Minibinder variants against an Archangium hemerythrin domain-containing protein

The target was a hemerythrin domain-containing protein from Archangium.

Target sequence: MMLDENKMNVLAQHHMLRELLVNVGELARQVAEGDAAHAEMLRDGARQLTRGLLNHMADEERFLEEMAREGQAPAAEHLAALQHNHAHQREIIASIQARLEGVHATKRLGELVEALTHAVILDMEHEEESLFGTPAQPLAPDEGARVAFARA

Starting binder sequence: MREREERKKEKKREYKEEIEEKIEKQKKHLKDIPELLRRLLKLLKDFNPDDVDPDDVEEEILLAEATFRTFIRAAKKIIKLAIKYRRLR

The predicted pose of the binder on its target:
Amino acid sequence: MMLDENKMNVLAQHHMLRELLVNVGELARQVAEGDAAHAEMLRDGARQLTRGLLNHMADEERFLEEMAREGQAPAAEHLAALQHNHAHQREIIASIQARLEGVHATKRLGELVEALTHAVILDMEHEEESLFGTPAQPLAPDEGARVAFARA
Amino acid sequence: MREREERKKEKKREYKEEIEEKIEKQKKHLKDIPELLRRLLKLLKDFNPDDVDPDDVEEEILLAEATFRTFIRAAKKIIKLAIKYRRLR
């Protein structure tokens, strides 16, 4: 069923996001602490991360809309938490994207990106515990994951 | 019986490892939170819209909010994991 396939795609995106979040978060931490040598790598990683997160959130929201259309909407408190978390992520992403468009001090970019990665990790844990569940077996890269990051 | 005990031991180890990992990440936030709070309080105390970039103030508030929220949520998760760990006794 299309609903099950969309759920598996979202969970596969969580798996791929975790690796990106760890790597970009580490770059962000180093830049926030004053290591300017990683600034260009952080800018590239932040572009990839924010674009992928926006696509990921849209896919999750679309999945939830389809659940509602099929009479399977999640509990109101879990849906409200996801919507609040996504609004919060979008606020942080907007600040990051604004700094990526200009020549600005890299320490603030590092601070914002690091804070984003920490928030997203917790949000994904909540979604897996409350909304989507954990896959019965590990997802393979070629098992129908819609990779939000395929387009740079 | 033996298989059940091995699964219980493995799950208990997983909880403990997750708890320790999350605590380690929170130690960094304990160092950062006082500084972020000090920066926020100073910005608000000395705020003058004619002399300050409001976008910079908005970013400082957003950063503080994101950091405080993440810390509290992580602490709640650590407590929930500790309860699960103790229940496997």

All structures and binding effects described here were inferred by computation, not observed in experiments.

The starting binder served as the first parent. Its Ile33, in helix 1 and without steady target contact, was changed to Ser. In the predictions, this appeared to compromise binding severely, and the variant could not be placed on the target with confidence. Interface contacts did not explain the loss, though a small polar residue may have weakened the binder's own hydrophobic packing.

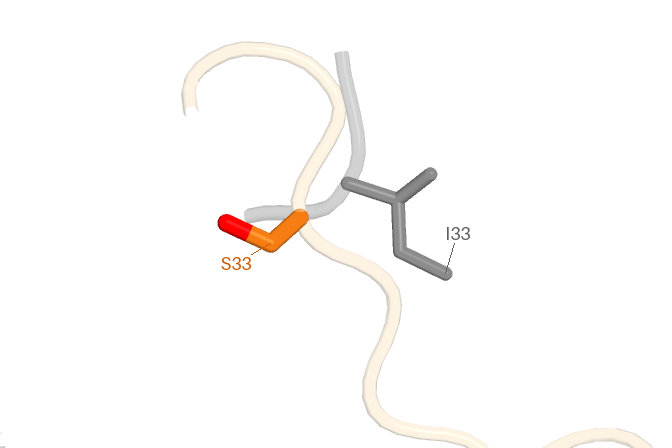
Ile33 to Ser, with no target residue near enough to draw; close-ups show the old side chain in gray, the new one in orange and target residues in blue. These views use one predicted model apiece and draw its polar contacts as dashes; the description keeps to bonds found in a majority of the models.

The binder's His29, in helix 1, hydrogen-bonded to and rested against target His118. Relative to the parent, His29 to Val made a much poorer predicted binder. No reliable pose emerged. Valine is shorter and has no side-chain hydrogen-bonding group, so this parent may have depended on the histidine pairing.

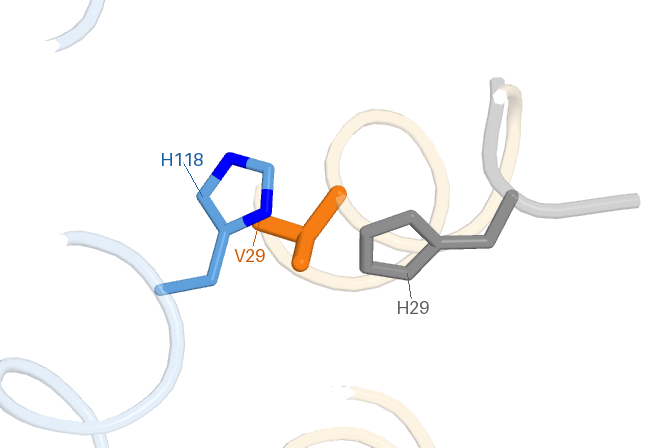
His29 to Val, shown with target His118.

Lys77 to Val replaced a helix 2 residue that formed a salt bridge with target Glu129. The variant was predicted to be strongly affinity-lowering. Its binding mode was uncertain, but valine could not have kept the charge pair, and its branched side chain is also less suited to a helix.

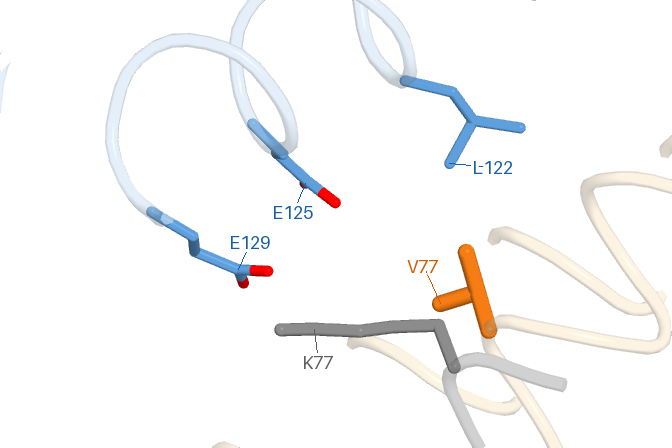
Lys77 to Val, shown with target Leu122, Glu125 and Glu129.

Glu59 to Asp shortened a helix 2 residue that paired with target Arg99 and Arg108. The replacement spared predicted affinity, and the parent was retained. Asp59 kept the bridge to Arg99, lay against Arg108 and hydrogen-bonded to target Ser95, which may have offset the lost bridge.

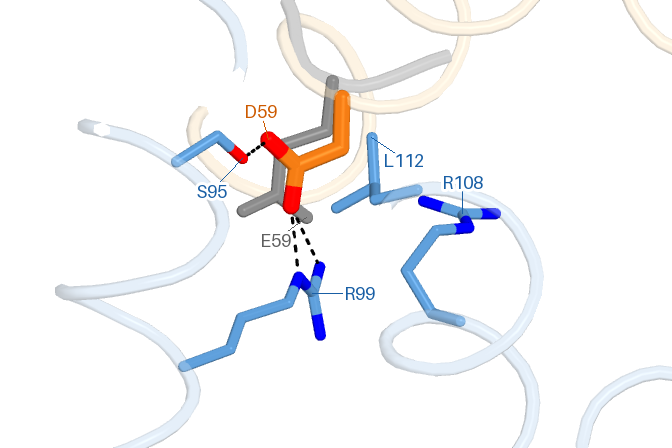
Glu59 to Asp, shown with target Ser95, Arg99, Arg108 and Leu112.

Arg87 to Ala removed a helix 2 charge that had no lasting contact with the target. In the model this appeared neutral, and it was not carried forward. Alanine made no steady contact either, consistent with a position outside the interface.

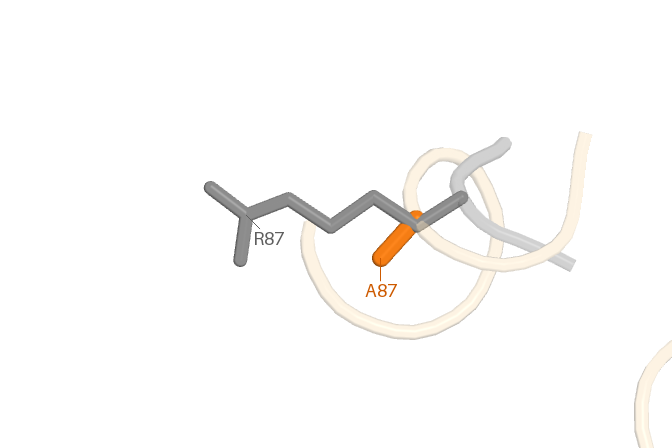
Arg87 to Ala, with no target residue near enough to draw.

Leu63, in binder helix 2, sat against target Glu111 and Leu112. Leu63 to Arg gave a far poorer predicted binder than the parent, with no dependable pose. The likely cost was placing a long, charged side chain in a greasy contact close to the target's own arginines.

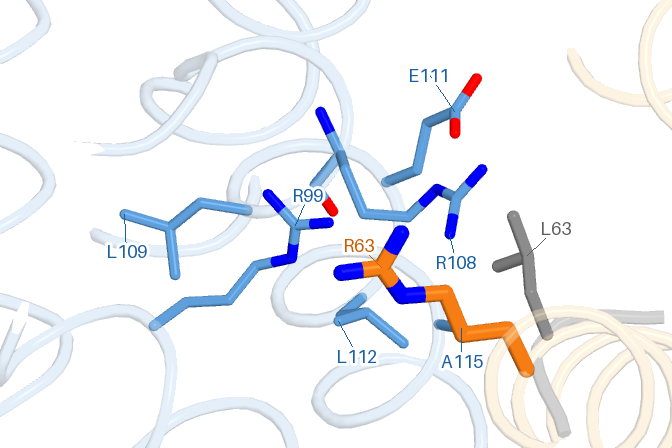
Leu63 to Arg, shown with target Arg99, Arg108, Glu111 and Leu112.

Glu21 to Ala, at a helix 1 position with no steady target contact, was combined with Glu59 to Asp, at the partner of target Arg99 and Arg108. The pair was computed to be sharply affinity-lowering, and its placement was unresolved. Since Asp59 alone had been tolerated, Ala21 or the combination was implicated, for reasons the contacts did not reveal.

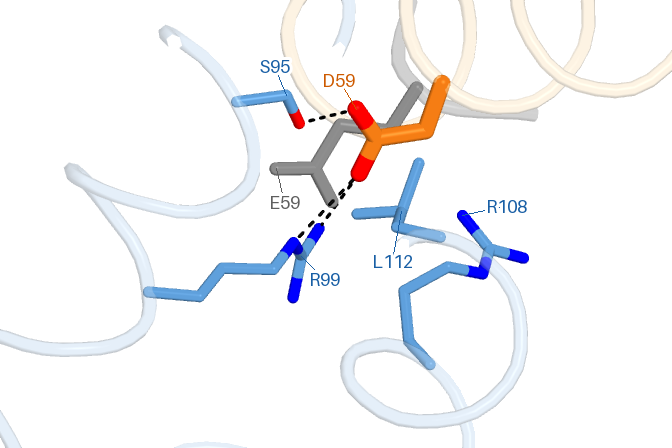
Glu59 to Asp in the variant with Ala21, shown with target Ser95, Arg99, Arg108 and Leu112.

Asp56 to Trp altered a helix 2 residue that formed a salt bridge with target Arg99. The replacement greatly compromised predicted affinity, leaving no trustworthy pose. A bulky, uncharged ring was probably a poor substitute for an acid facing this basic patch.

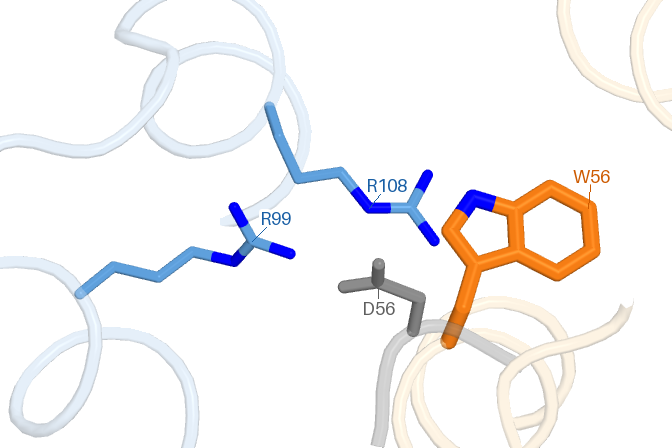
Asp56 to Trp, shown with target Arg99 and Arg108.

Arg39 to Phe and Ala74 to Leu were made together. Arg39, in helix 1, paired with target Glu111 while lying near the like-charged Arg108, and Ala74, in helix 2, only grazed target Leu122. The variant appeared to compromise binding in the model and was not confidently positioned. The lost salt bridge or crowding by leucine could have been responsible.

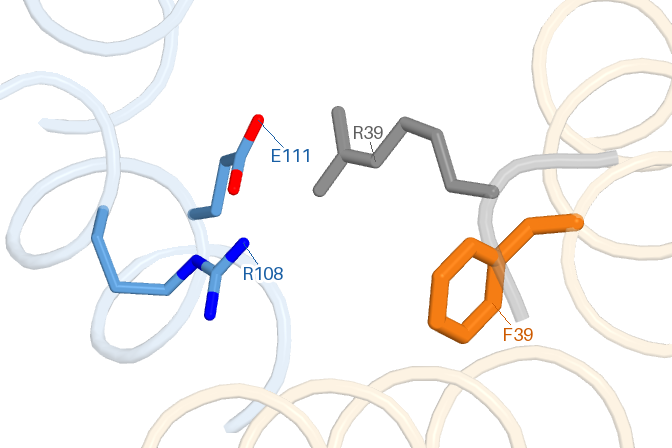
Arg39 to Phe in the variant with Leu74, shown with target Arg108 and Glu111.

The binder's Arg69, in helix 2, hydrogen-bonded to target Asn85. Against the parent, Arg69 to Met produced a poorer predicted binder. Methionine settled against target His88, but that nonpolar contact apparently did not make up for the hydrogen bond and charge.

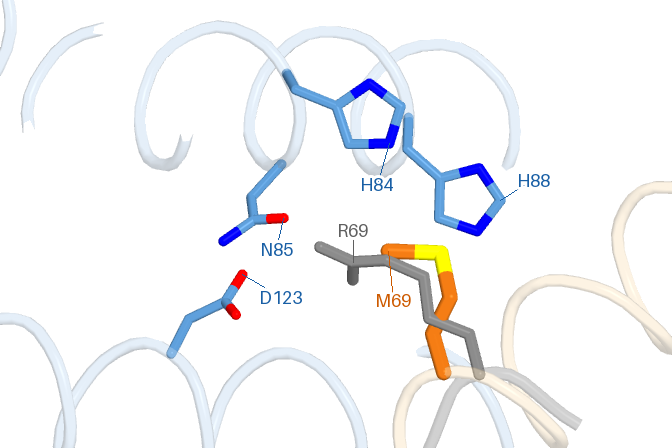
Arg69 to Met, shown with target His84, Asn85, His88 and Asp123.

Arg39 to Met and Lys77 to Arg changed the binder's salt-bridge partners for target Glu111 and Glu129, respectively. The variant was modelled as strongly affinity-lowering, without a credible pose. Arg77 preserved its charge whereas Met39 did not, making position 39 a plausible suspect, but neither replacement was tested alone.

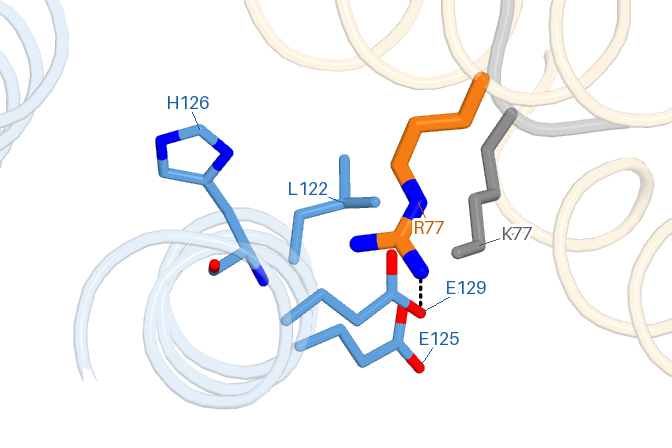
Lys77 to Arg in the variant with Met39, shown with target Leu122, Glu125, His126 and Glu129.

Glu59 to Asp, again at the partner of target Arg99 and Arg108, was paired with Ala66 to Gln. Ala66, in helix 2, lightly touched target His88, Ile92 and Ala115. Together they compromised predicted affinity. Asp59 bonded to Ser95 and Arg99, while Gln66 pressed against Ile92. Given the neutral result for Asp59 alone, glutamine may have been too large or polar for this spot.

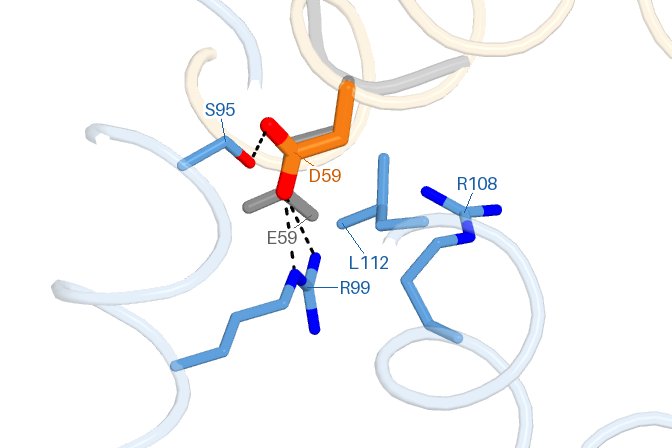
Glu59 to Asp in the variant with Gln66, shown with target Ser95, Arg99, Arg108 and Leu112.

Leu30 to Ala, at a helix 1 position without steady target contact, accompanied Glu60 to Val, at a helix 2 residue bridging to target Arg108. By computation, the pair appeared to weaken binding, and the pose was uncertain. Losing the charge pair or some internal packing could each have accounted for this.

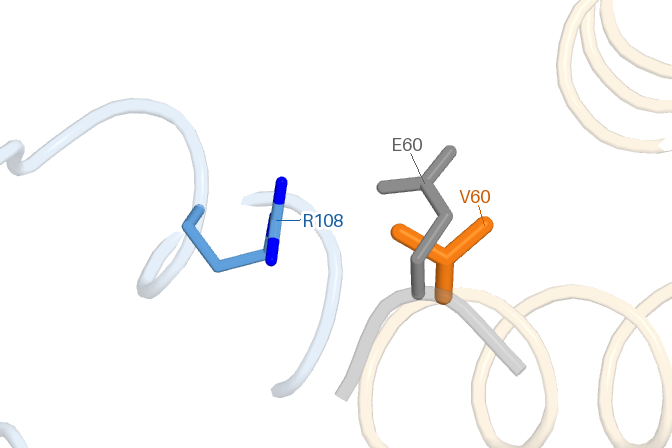
Glu60 to Val in the variant with Ala30, shown with target Arg108.

Lys22, in binder helix 1, formed a salt bridge with target Glu125. Relative to the parent, Lys22 to Arg made a better predicted binder, and this variant became the parent. Arg22 held the same bridge, so no new partner explained the gain. Its broad guanidinium group may have engaged the carboxylate more favorably.

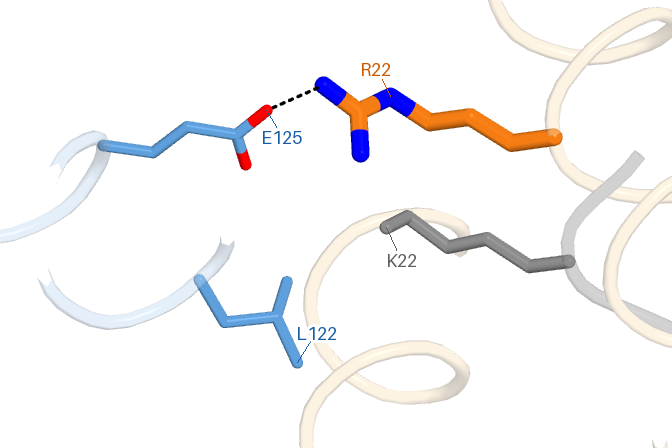
Lys22 to Arg, shown with target Leu122 and Glu125.

Arg73 to Lys changed a helix 2 residue that lay against target Leu122 and paired with Asp123. The variant was predicted to be affinity-preserving and was not adopted. Lys73 kept the salt bridge and traded the Leu122 contact for a hydrogen bond to target Asn85. Elsewhere, binder Arg69 gained a hydrogen bond to target His84, and binder Glu59 lost its packing against target Arg99. These shifts seemed to balance out.

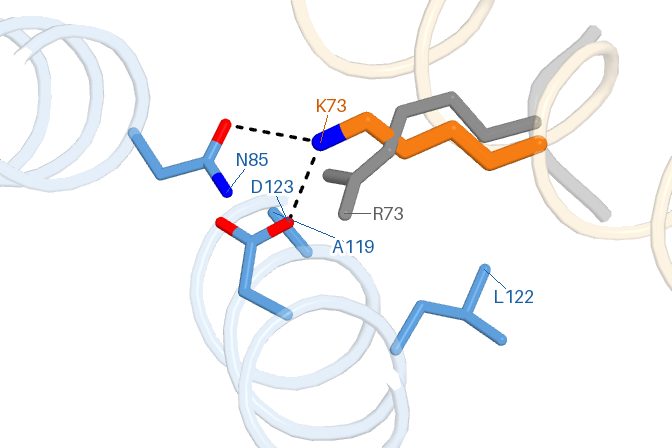
Arg73 to Lys, shown with target Asn85, Ala119, Leu122 and Asp123.

Glu65 to Lys reversed the charge of a helix 2 residue that sat near target Glu91. The replacement boosted predicted affinity and joined Arg22 in the new parent. Lys65 formed a salt bridge with Glu91 and lay against target His88, which binder Arg69 now also contacted. Turning repulsion into attraction was the likely benefit.

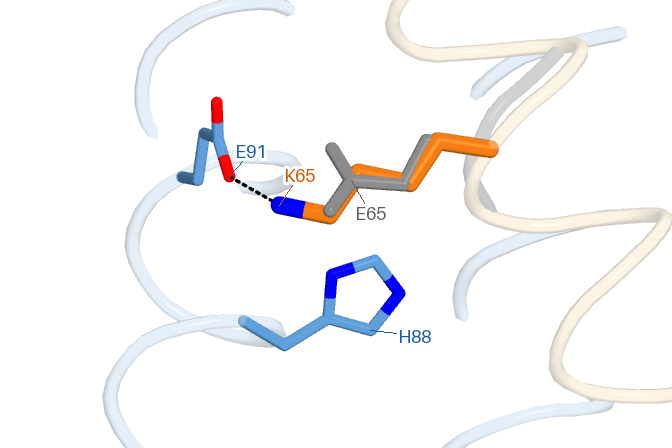
Glu65 to Lys, shown with target His88 and Glu91.

His29 to Val was combined with Thr70 to Asn. His29 hydrogen-bonded to and lay against target His118, while Thr70, in helix 2, contacted target His118 and Leu122. In the predictions, the pair appeared to boost binding, and both were kept. Val29 only brushed His118, but Asn70 hydrogen-bonded to the backbone of target Ala115 and fitted against His118, Ala119 and Leu122. Asn70 may have compensated for the lost histidine bond. However, it was never tested alone, and the parent had changed since Val29 was first tried, so neither replacement could be credited separately.

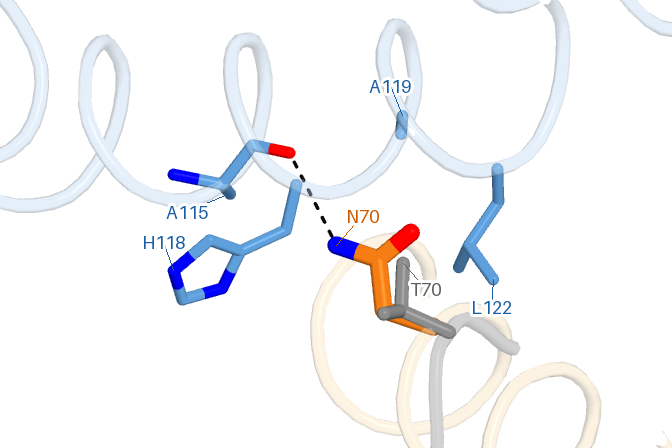
Thr70 to Asn in the variant with Val29, shown with target Ala115, His118, Ala119 and Leu122.

The best design carried Lys22 to Arg, His29 to Val, Glu65 to Lys and Thr70 to Asn. It was predicted to bind far better than the starting binder, with a confidently modelled interface.

Final binder sequence: MREREERKKEKKREYKEEIEERIEKQKKVLKDIPELLRRLLKLLKDFNPDDVDPDDVEEEILLAKATFRNFIRAAKKIIKLAIKYRRLR

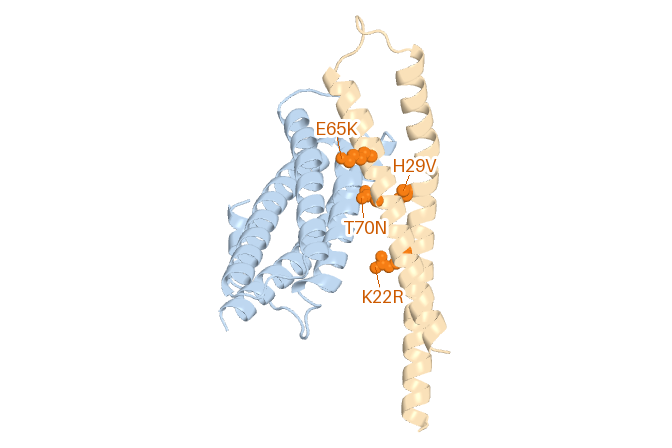
The final complex, with the target in pale blue, the binder in pale orange and side chains that differ from the start as orange spheres.

Overall, the predictions favored a binder that met the target's helices mainly through helix 2, with nonpolar contacts flanked by matched charges. Binder Leu62 covered target Glu91 and Ile92, and Leu63 covered Glu111 and Leu112. Acids at binder positions 56, 59 and 60 suited the target's Arg99 and Arg108 patch. Positive side chains suited the target's acids: Arg22 for Glu125, Arg39 for Glu111, Lys65 for Glu91, Arg or Lys at 73 for Asp123, and Lys77 for Glu129. Hydrogen-bond donors fitted at binder position 69, toward target Asn85, and at 70, where Asn reached the Ala115 backbone in a design that also had Val29.

The predictions argued against a charge at binder position 63, an acid at 65, and hydrophobic replacements for the polar contacts at 56, 69 and 77. Val29 was unfavorable by itself in the starting binder. More tentatively, they favored keeping position 66 small and position 39 charged. Residues without target contacts also called for care, since Arg87 could be replaced at no predicted cost but Ile33 did not tolerate serine.